Student: The target is flagellar assembly protein H from Eubacteriales: MSIFEHDKEKEEKKFRKAERECGREKGLQQGLQEGLKEGLKEGLQQGRMEERKSLLALIAKMSAGGDADQIATLYDPEVMNAMQEKYGIR

The starting minibinder is: SHRRRLLELAARLEGATPAELRQITAELLDLGQDIAENHLDDPDERRTAQIILQVLAVLTRLVGDPEFRRRYRAIARRVN

Modelled complex:
Amino acid sequence: MSIFEHDKEKEEKKFRKAERECGREKGLQQGLQEGLKEGLKEGLQQGRMEERKSLLALIAKMSAGGDADQIATLYDPEVMNAMQEKYGIR
Amino acid sequence: SHRRRLLELAARLEGATPAELRQITAELLDLGQDIAENHLDDPDERRTAQIILQVLAVLTRLVGDPEFRRRYRAIARRVN
Repeated sequence: MSIFEHDKEKEEKKFRKAERECGREKGLQQGLQEGLKEGLKEGLQQGRMEERKSLLALIAKMSAGGDADQIATLYDPEVMNAMQEKYGIR
Repeated sequence: SHRRRLLELAARLEGATPAELRQITAELLDLGQDIAENHLDDPDERRTAQIILQVLAVLTRLVGDPEFRRRYRAIARRVN
């Protein structure tokens, strides 16, 4: 489940929606930055330090295994889940 | 070679502490910068830099250092 912003989004409600509609100039890089930062922070604070270690292991395997060009798209929960299943990391 | 160095650094990510993650990220930034400055005319080196940027897109966020993020963006502009 890659809903990196949802817990925080409750307080960022309408103002953030308006900003997204007004300025869709954010590149893929900014979307990854915001989503990863929020999701990893929440997981670590909820006692999920193992998720950070699993992400790093996945990146190492993707780099060696020929999926290196998908590493920046791991913010997408479908990509994350597919790669975790492919490389046996949960 | 730069590709071999990339793979060595990426392999060290497994089990990395926060301090090791920061060091590995700095080394990848140095590697990507060297390719971007000196080797972009070689298609294989340019591909290696593109892979480095994929890894850095994630790692610079995890480290959270704005200087690392600025360096990443500068390399990306030169490579892409």

All structures and binding outcomes here are computed predictions, not measurements.

Binder Leu59 grazes target Leu56 and Ile59, while binder Arg69 has no steady contact. Would L59M/R69K count as affinity-maturing?

Tutor: No, predicted affinity erodes sharply, and no reliable pose emerges. Methionine may fit poorly at the interface, but the two changes cannot be separated.

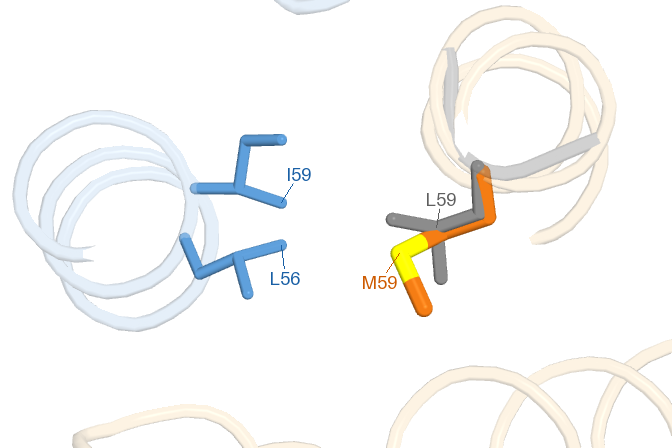
L59M overlaid on the parent's pose near target Leu56 and Ile59, with the old side chain gray, the new orange and target residues blue. Each close-up shows one of several predicted models, with close polar atoms joined by dashes; the description keeps to bonds found in a majority of the models.

Student: Binder Val55, in helix 3, rests against target Ile59. Is V55A/R69G better, worse or equivalent?

Tutor: A much worse predicted binder, with no dependable placement. Alanine may leave a hydrophobic gap, and glycine could loosen helix 4.

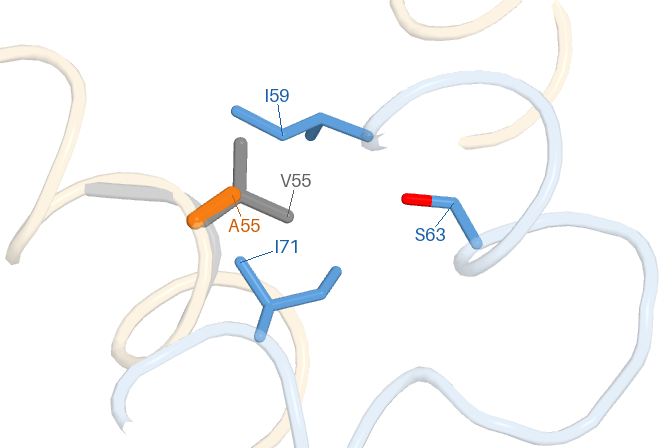
V55A overlaid on the parent's pose near target Ile59, Ser63 and Ile71.

Student: Binder Pro18, in helix 2, brushes target Arg52. With P18D alone, would binding stay the same?

Tutor: No, it is predicted to increase greatly. Asp18 forms a salt bridge with target Arg52, and binder Leu7 gains contact with target Ala64. Pairing opposite charges probably drives the gain. This design becomes the parent.

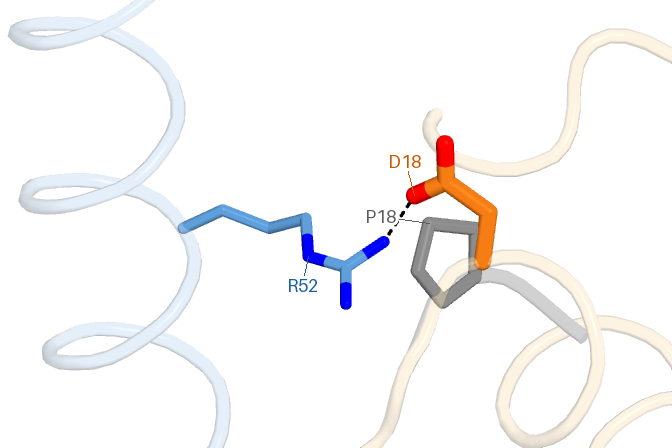
P18D beside target Arg52.

Student: Binder Leu13, in helix 1, lies against target Leu56 and Ile59. Binder Gln54, in helix 3, contacts target Asp69 and Ala72 and hydrogen-bonds to the backbone of Ile71 and Ala72. Does L13I/Q54K mature affinity?

Tutor: No, modelled affinity falls steeply, leaving the pose uncertain. Lysine cannot both donate and accept hydrogen bonds as glutamine's amide does, which may matter, as may isoleucine's different branching.

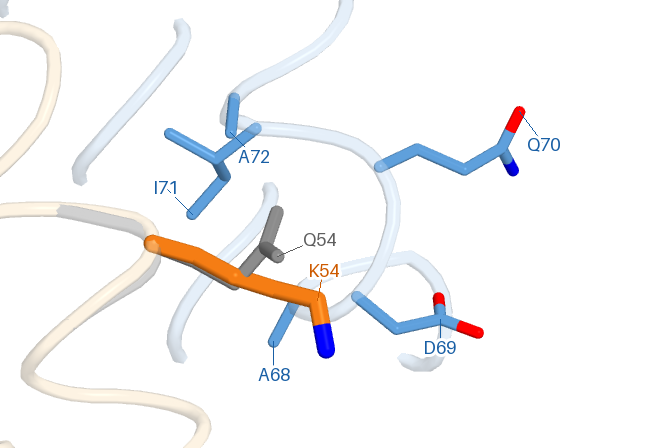
Q54K overlaid on the parent's pose near target Ala68 through Ala72.

Student: The backbone of binder Ala16, in a loop, hydrogen-bonds to target Arg52. How does A16L/Q54G compare with the parent?

Tutor: Far worse in the prediction, with no convincing complex. Glycine removes the amide that holds the target's backbone, and leucine might crowd the loop.

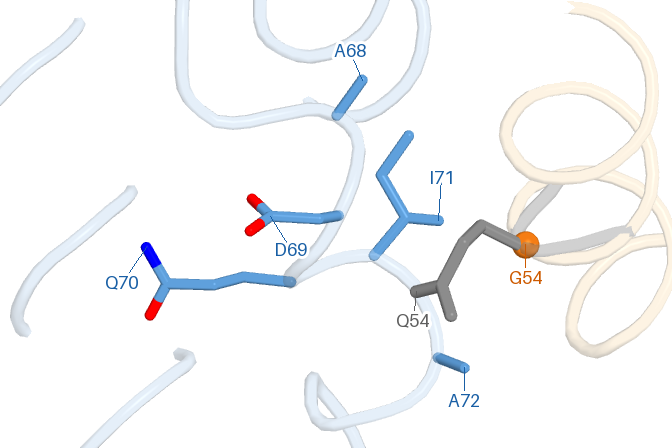
Q54G overlaid on the parent's pose near target Ala68 through Ala72.

Student: Binder Leu62, in helix 3, meets target Leu55, next to the patch under binder Leu13. Would L13F/L62I leave binding unchanged?

Tutor: No, computed binding drops heavily, and the placement is unresolved. Both replacements are hydrophobic, so shape probably matters at one or both positions.

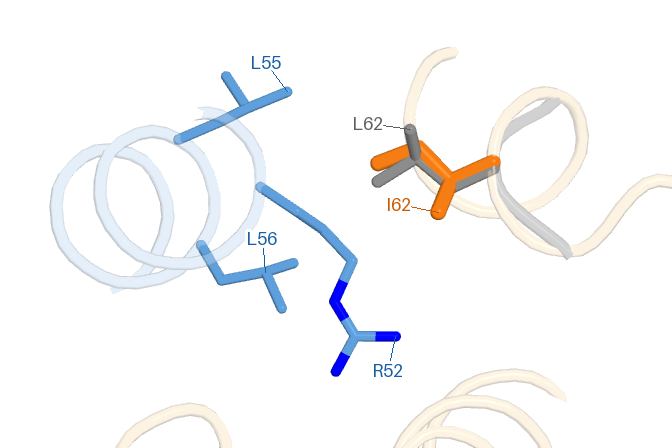
L62I overlaid on the parent's pose near target Arg52, Leu55 and Leu56.

Student: Binder Glu14 shares the loop with Ala16 and leans on target Ala57. Is E14I/A16Y affinity-maturing?

Tutor: No, expected affinity erodes badly, with no trustworthy pose. A branched residue or a large ring could distort the loop that reaches target Arg52.

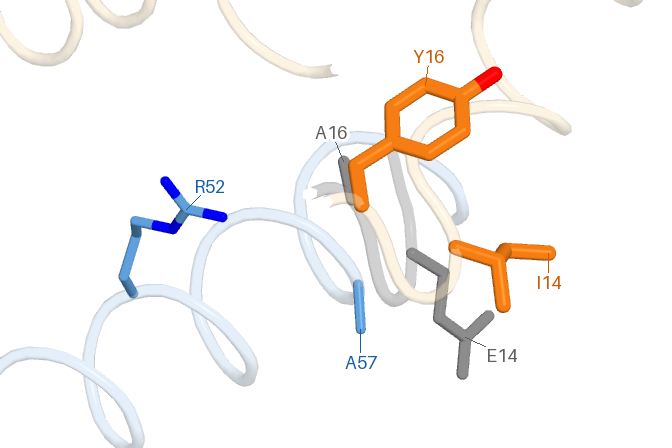
E14I/A16Y overlaid on the parent's pose near target Arg52 and Ala57.

Student: Binder Leu21, in helix 2, only skims target Arg52 and Leu56. Is L21N better, worse or equivalent?

Tutor: Much worse, by prediction, and the binder has no clear placement. Such light contacts do not explain that; perhaps leucine also supports the binder's own fold.

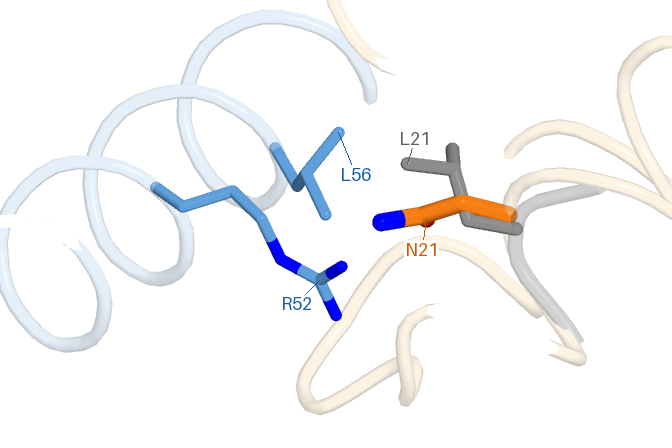
L21N overlaid on the parent's pose near target Arg52 and Leu56.

Student: If L13E were the only difference, replacing the leucine against target Leu56 and Ile59, would binding hold steady?

Tutor: No, predicted binding decreases greatly, without a credible pose. Burying a charge against those hydrophobic side chains is probably costly.

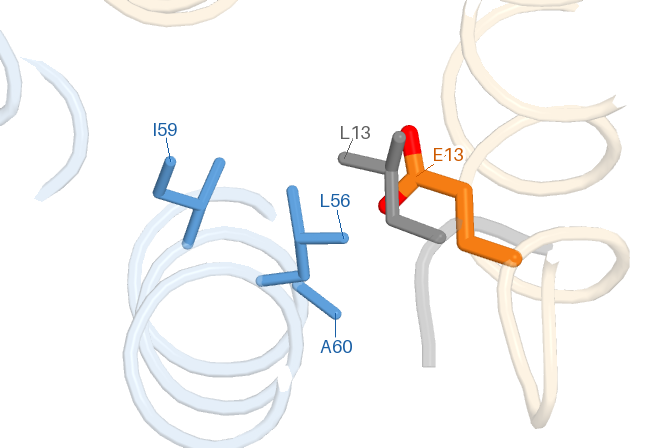
L13E overlaid on the parent's pose near target Leu56, Ile59 and Ala60.

Student: Binder Thr17, in the loop, grazes target Arg52, the partner of binder Asp18. Would T17D/D18A mature affinity?

Tutor: No, modelled affinity drops sharply. The pose shifts, losing the salt bridge, the binder's Ala16 hydrogen bond and its Leu7 contact. Asp17 hardly reaches target Arg52, suggesting that the charge needs precise placement.

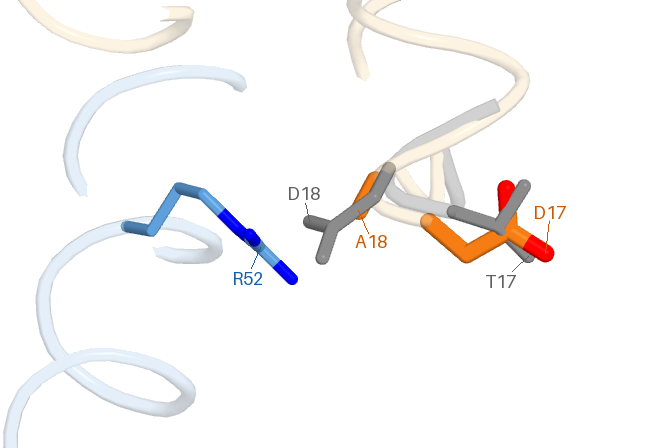
T17D/D18A beside target Arg52.

Student: How would you rate T17S, at that same glancing contact?

Tutor: About equivalent in predicted binding, so the parent stays. Serine also brushes target Arg52, and threonine's methyl group appears dispensable.

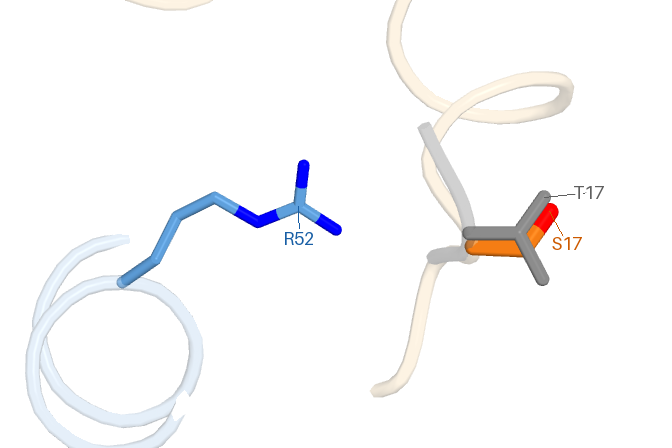
T17S beside target Arg52.

Student: Would binding stay the same with only Q54S, replacing the amide bonded to the backbone of target Ile71 and Ala72?

Tutor: No, it is expected to fall greatly. Serine bonds to the backbone of target Ala68 and Ala72, the pose shifts, and binder Leu7 leaves target Ala64. The shorter side chain probably cannot preserve the original spacing.

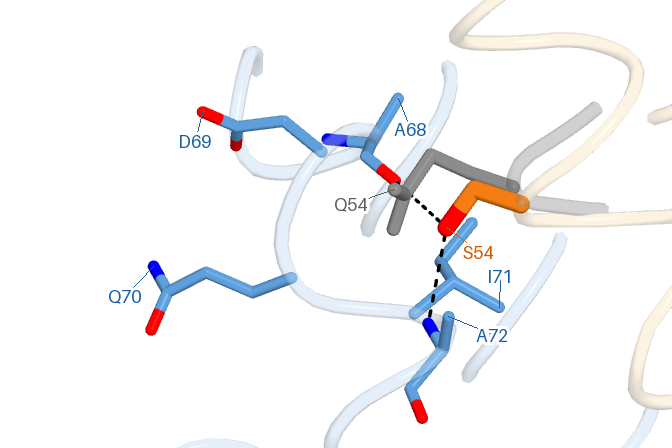
Q54S beside target Ala68 through Ala72.

Student: Binder Glu14 touches target Ala57, and binder Leu59 skims target Leu56 and Ile59. Does E14R/L59Q mature affinity?

Tutor: No, computed affinity is far lower, and the pose is in doubt. Arginine might repel nearby target Lys61, or polar glutamine might suit its hydrophobic surroundings poorly.

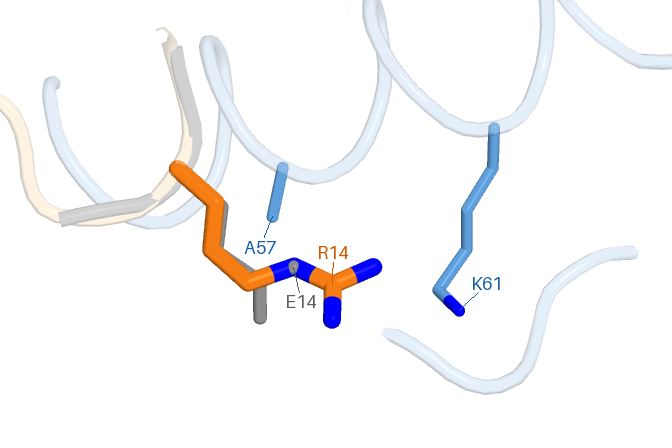
E14R overlaid on the parent's pose near target Ala57 and Lys61.

Student: Binder Ala10, in helix 1, lightly contacts target Ala60 and Ser63, while binder Ala16 bonds to target Arg52. Is A10R/A16L better, worse or equivalent?

Tutor: A far worse predicted binder, with no settled arrangement. Either position may lack room. Every design enlarging binder Ala16 fares badly, though each carries a second change.

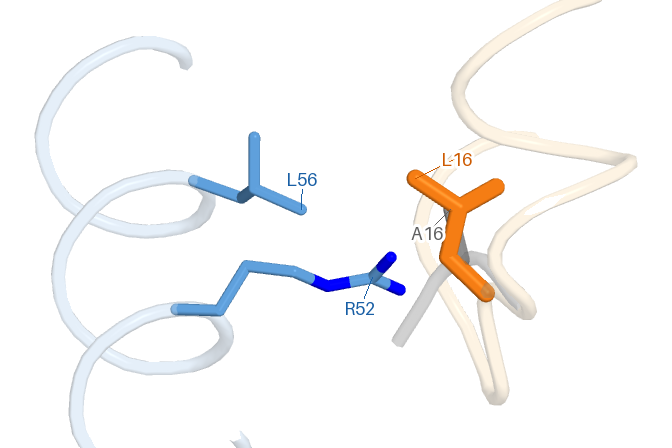
A16L overlaid on the parent's pose near target Arg52 and Leu56.

Student: With L62Q alone, replacing the leucine against target Leu55, would binding be unchanged?

Tutor: No, predicted binding decreases. Glutamine still meets target Leu55, and binder Leu21 and Val58 gain contacts with target Arg52 and Leu55, respectively. However, the binder's Leu7 contact and Ala16 hydrogen bond disappear. A polar amide is probably a poorer partner for the target's leucine.

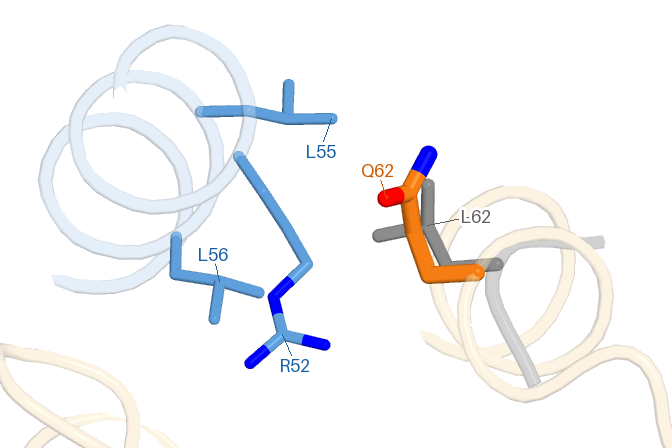
L62Q beside target Arg52, Leu55 and Leu56.

Student: Binder Val58, in helix 3, sits against target Ile59 and Ile71, and binder Asp18 pairs with target Arg52. Is D18T/V58A affinity-maturing?

Tutor: No, modelled affinity erodes severely, and no reliable complex forms. Losing the charge, shrinking the hydrophobic contact, or both could be responsible.

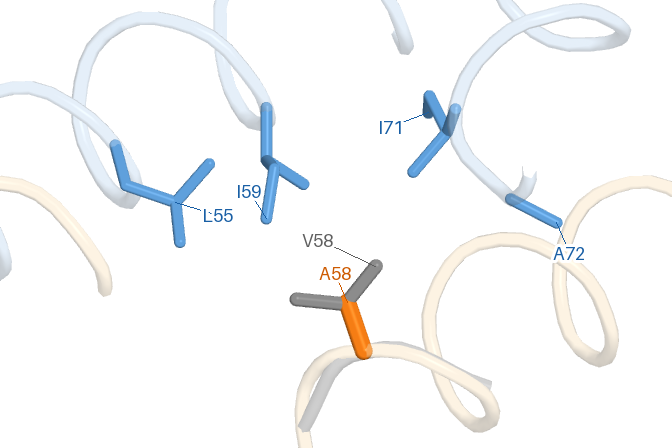
V58A overlaid on the parent's pose near target Leu55, Ile59, Ile71 and Ala72.

Student: Binder Thr17 brushes target Arg52, and binder Arg47, in helix 3, just reaches target Asp69. How does T17Y/R47L compare?

Tutor: It is predicted to bind much worse. Tyr17 gains contact with target Met49, but Leu47 has no steady partner. The binder also loses its Ala16 hydrogen bond and the packing of Gln54 and Leu62 against target Ala72 and Leu55. The new contact apparently cannot offset those losses.

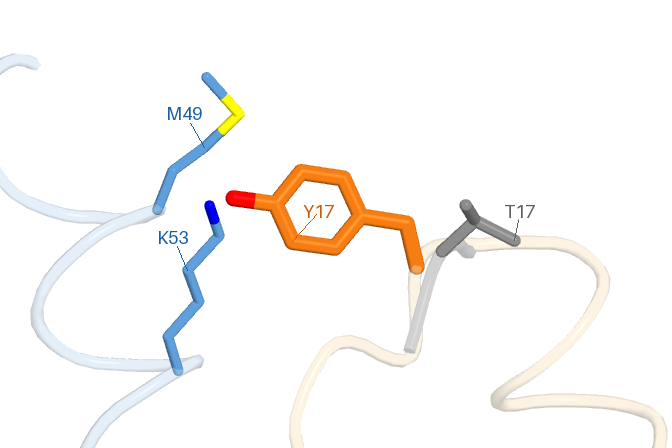
T17Y near target Met49 and Lys53, with the parent overlaid on the new pose.

Student: Binder Ile51, in helix 3, rests on target Ala68, and binder Leu59 grazes target Leu56 and Ile59. Would I51D/L59I leave binding the same?

Tutor: No, predicted binding increases, and both changes carry forward. The new residues keep the same contacts, while binder Gln54, Val58 and Leu62 gain packing against target Ala68, Leu55 and Leu56, respectively. Binder Leu7 loses target Ala64. Helix 3 may seat more snugly, but neither change can take the credit alone.

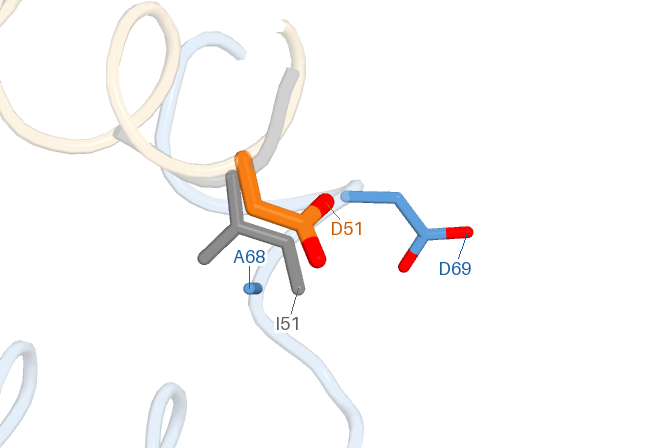
I51D beside target Ala68 and Asp69.

Student: Which design is best overall?

Tutor: The one carrying P18D/I51D/L59I, predicted to bind far better than the start, with a confidently modelled interface: SHRRRLLELAARLEGATDAELRQITAELLDLGQDIAENHLDDPDERRTAQDILQVLAVITRLVGDPEFRRRYRAIARRVN

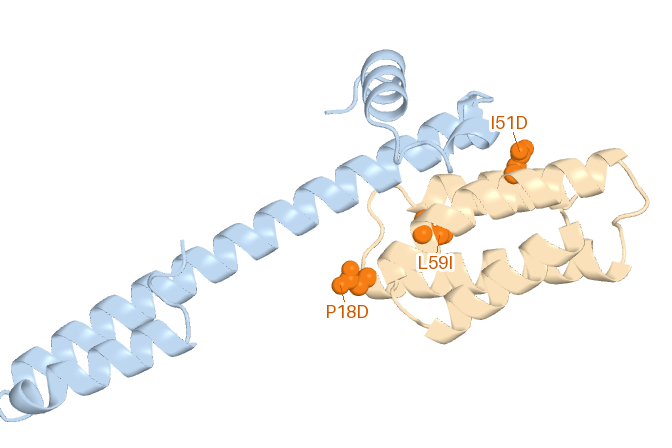
The final complex, with the target pale blue, the binder pale orange and the P18D/I51D/L59I side chains as orange spheres.

Student: What does this target want from a binder?

Tutor: The predictions favor a hydrophobic center with polar anchors on either side. Binder Leu13, Val55, Val58 and Leu62 cover target Leu55, Leu56, Ile59 and Ile71, with binder Leu21 alongside. On one side, target Arg52 takes a salt bridge from binder Asp18 and a hydrogen bond with the binder's Ala16 backbone. On the other, binder Gln54 supplies an amide long enough to reach the backbone of target Ile71 and Ala72. Binder Asp51 and Ile59 are favored as a pair.

The predictions argue against polar replacements at binder positions 13, 21 and 62, moving the charge off position 18, and shortening Gln54. Less certainly, because those changes come paired with others, they also discourage shrinking the binder's two interface valines or adding bulk at Ala16.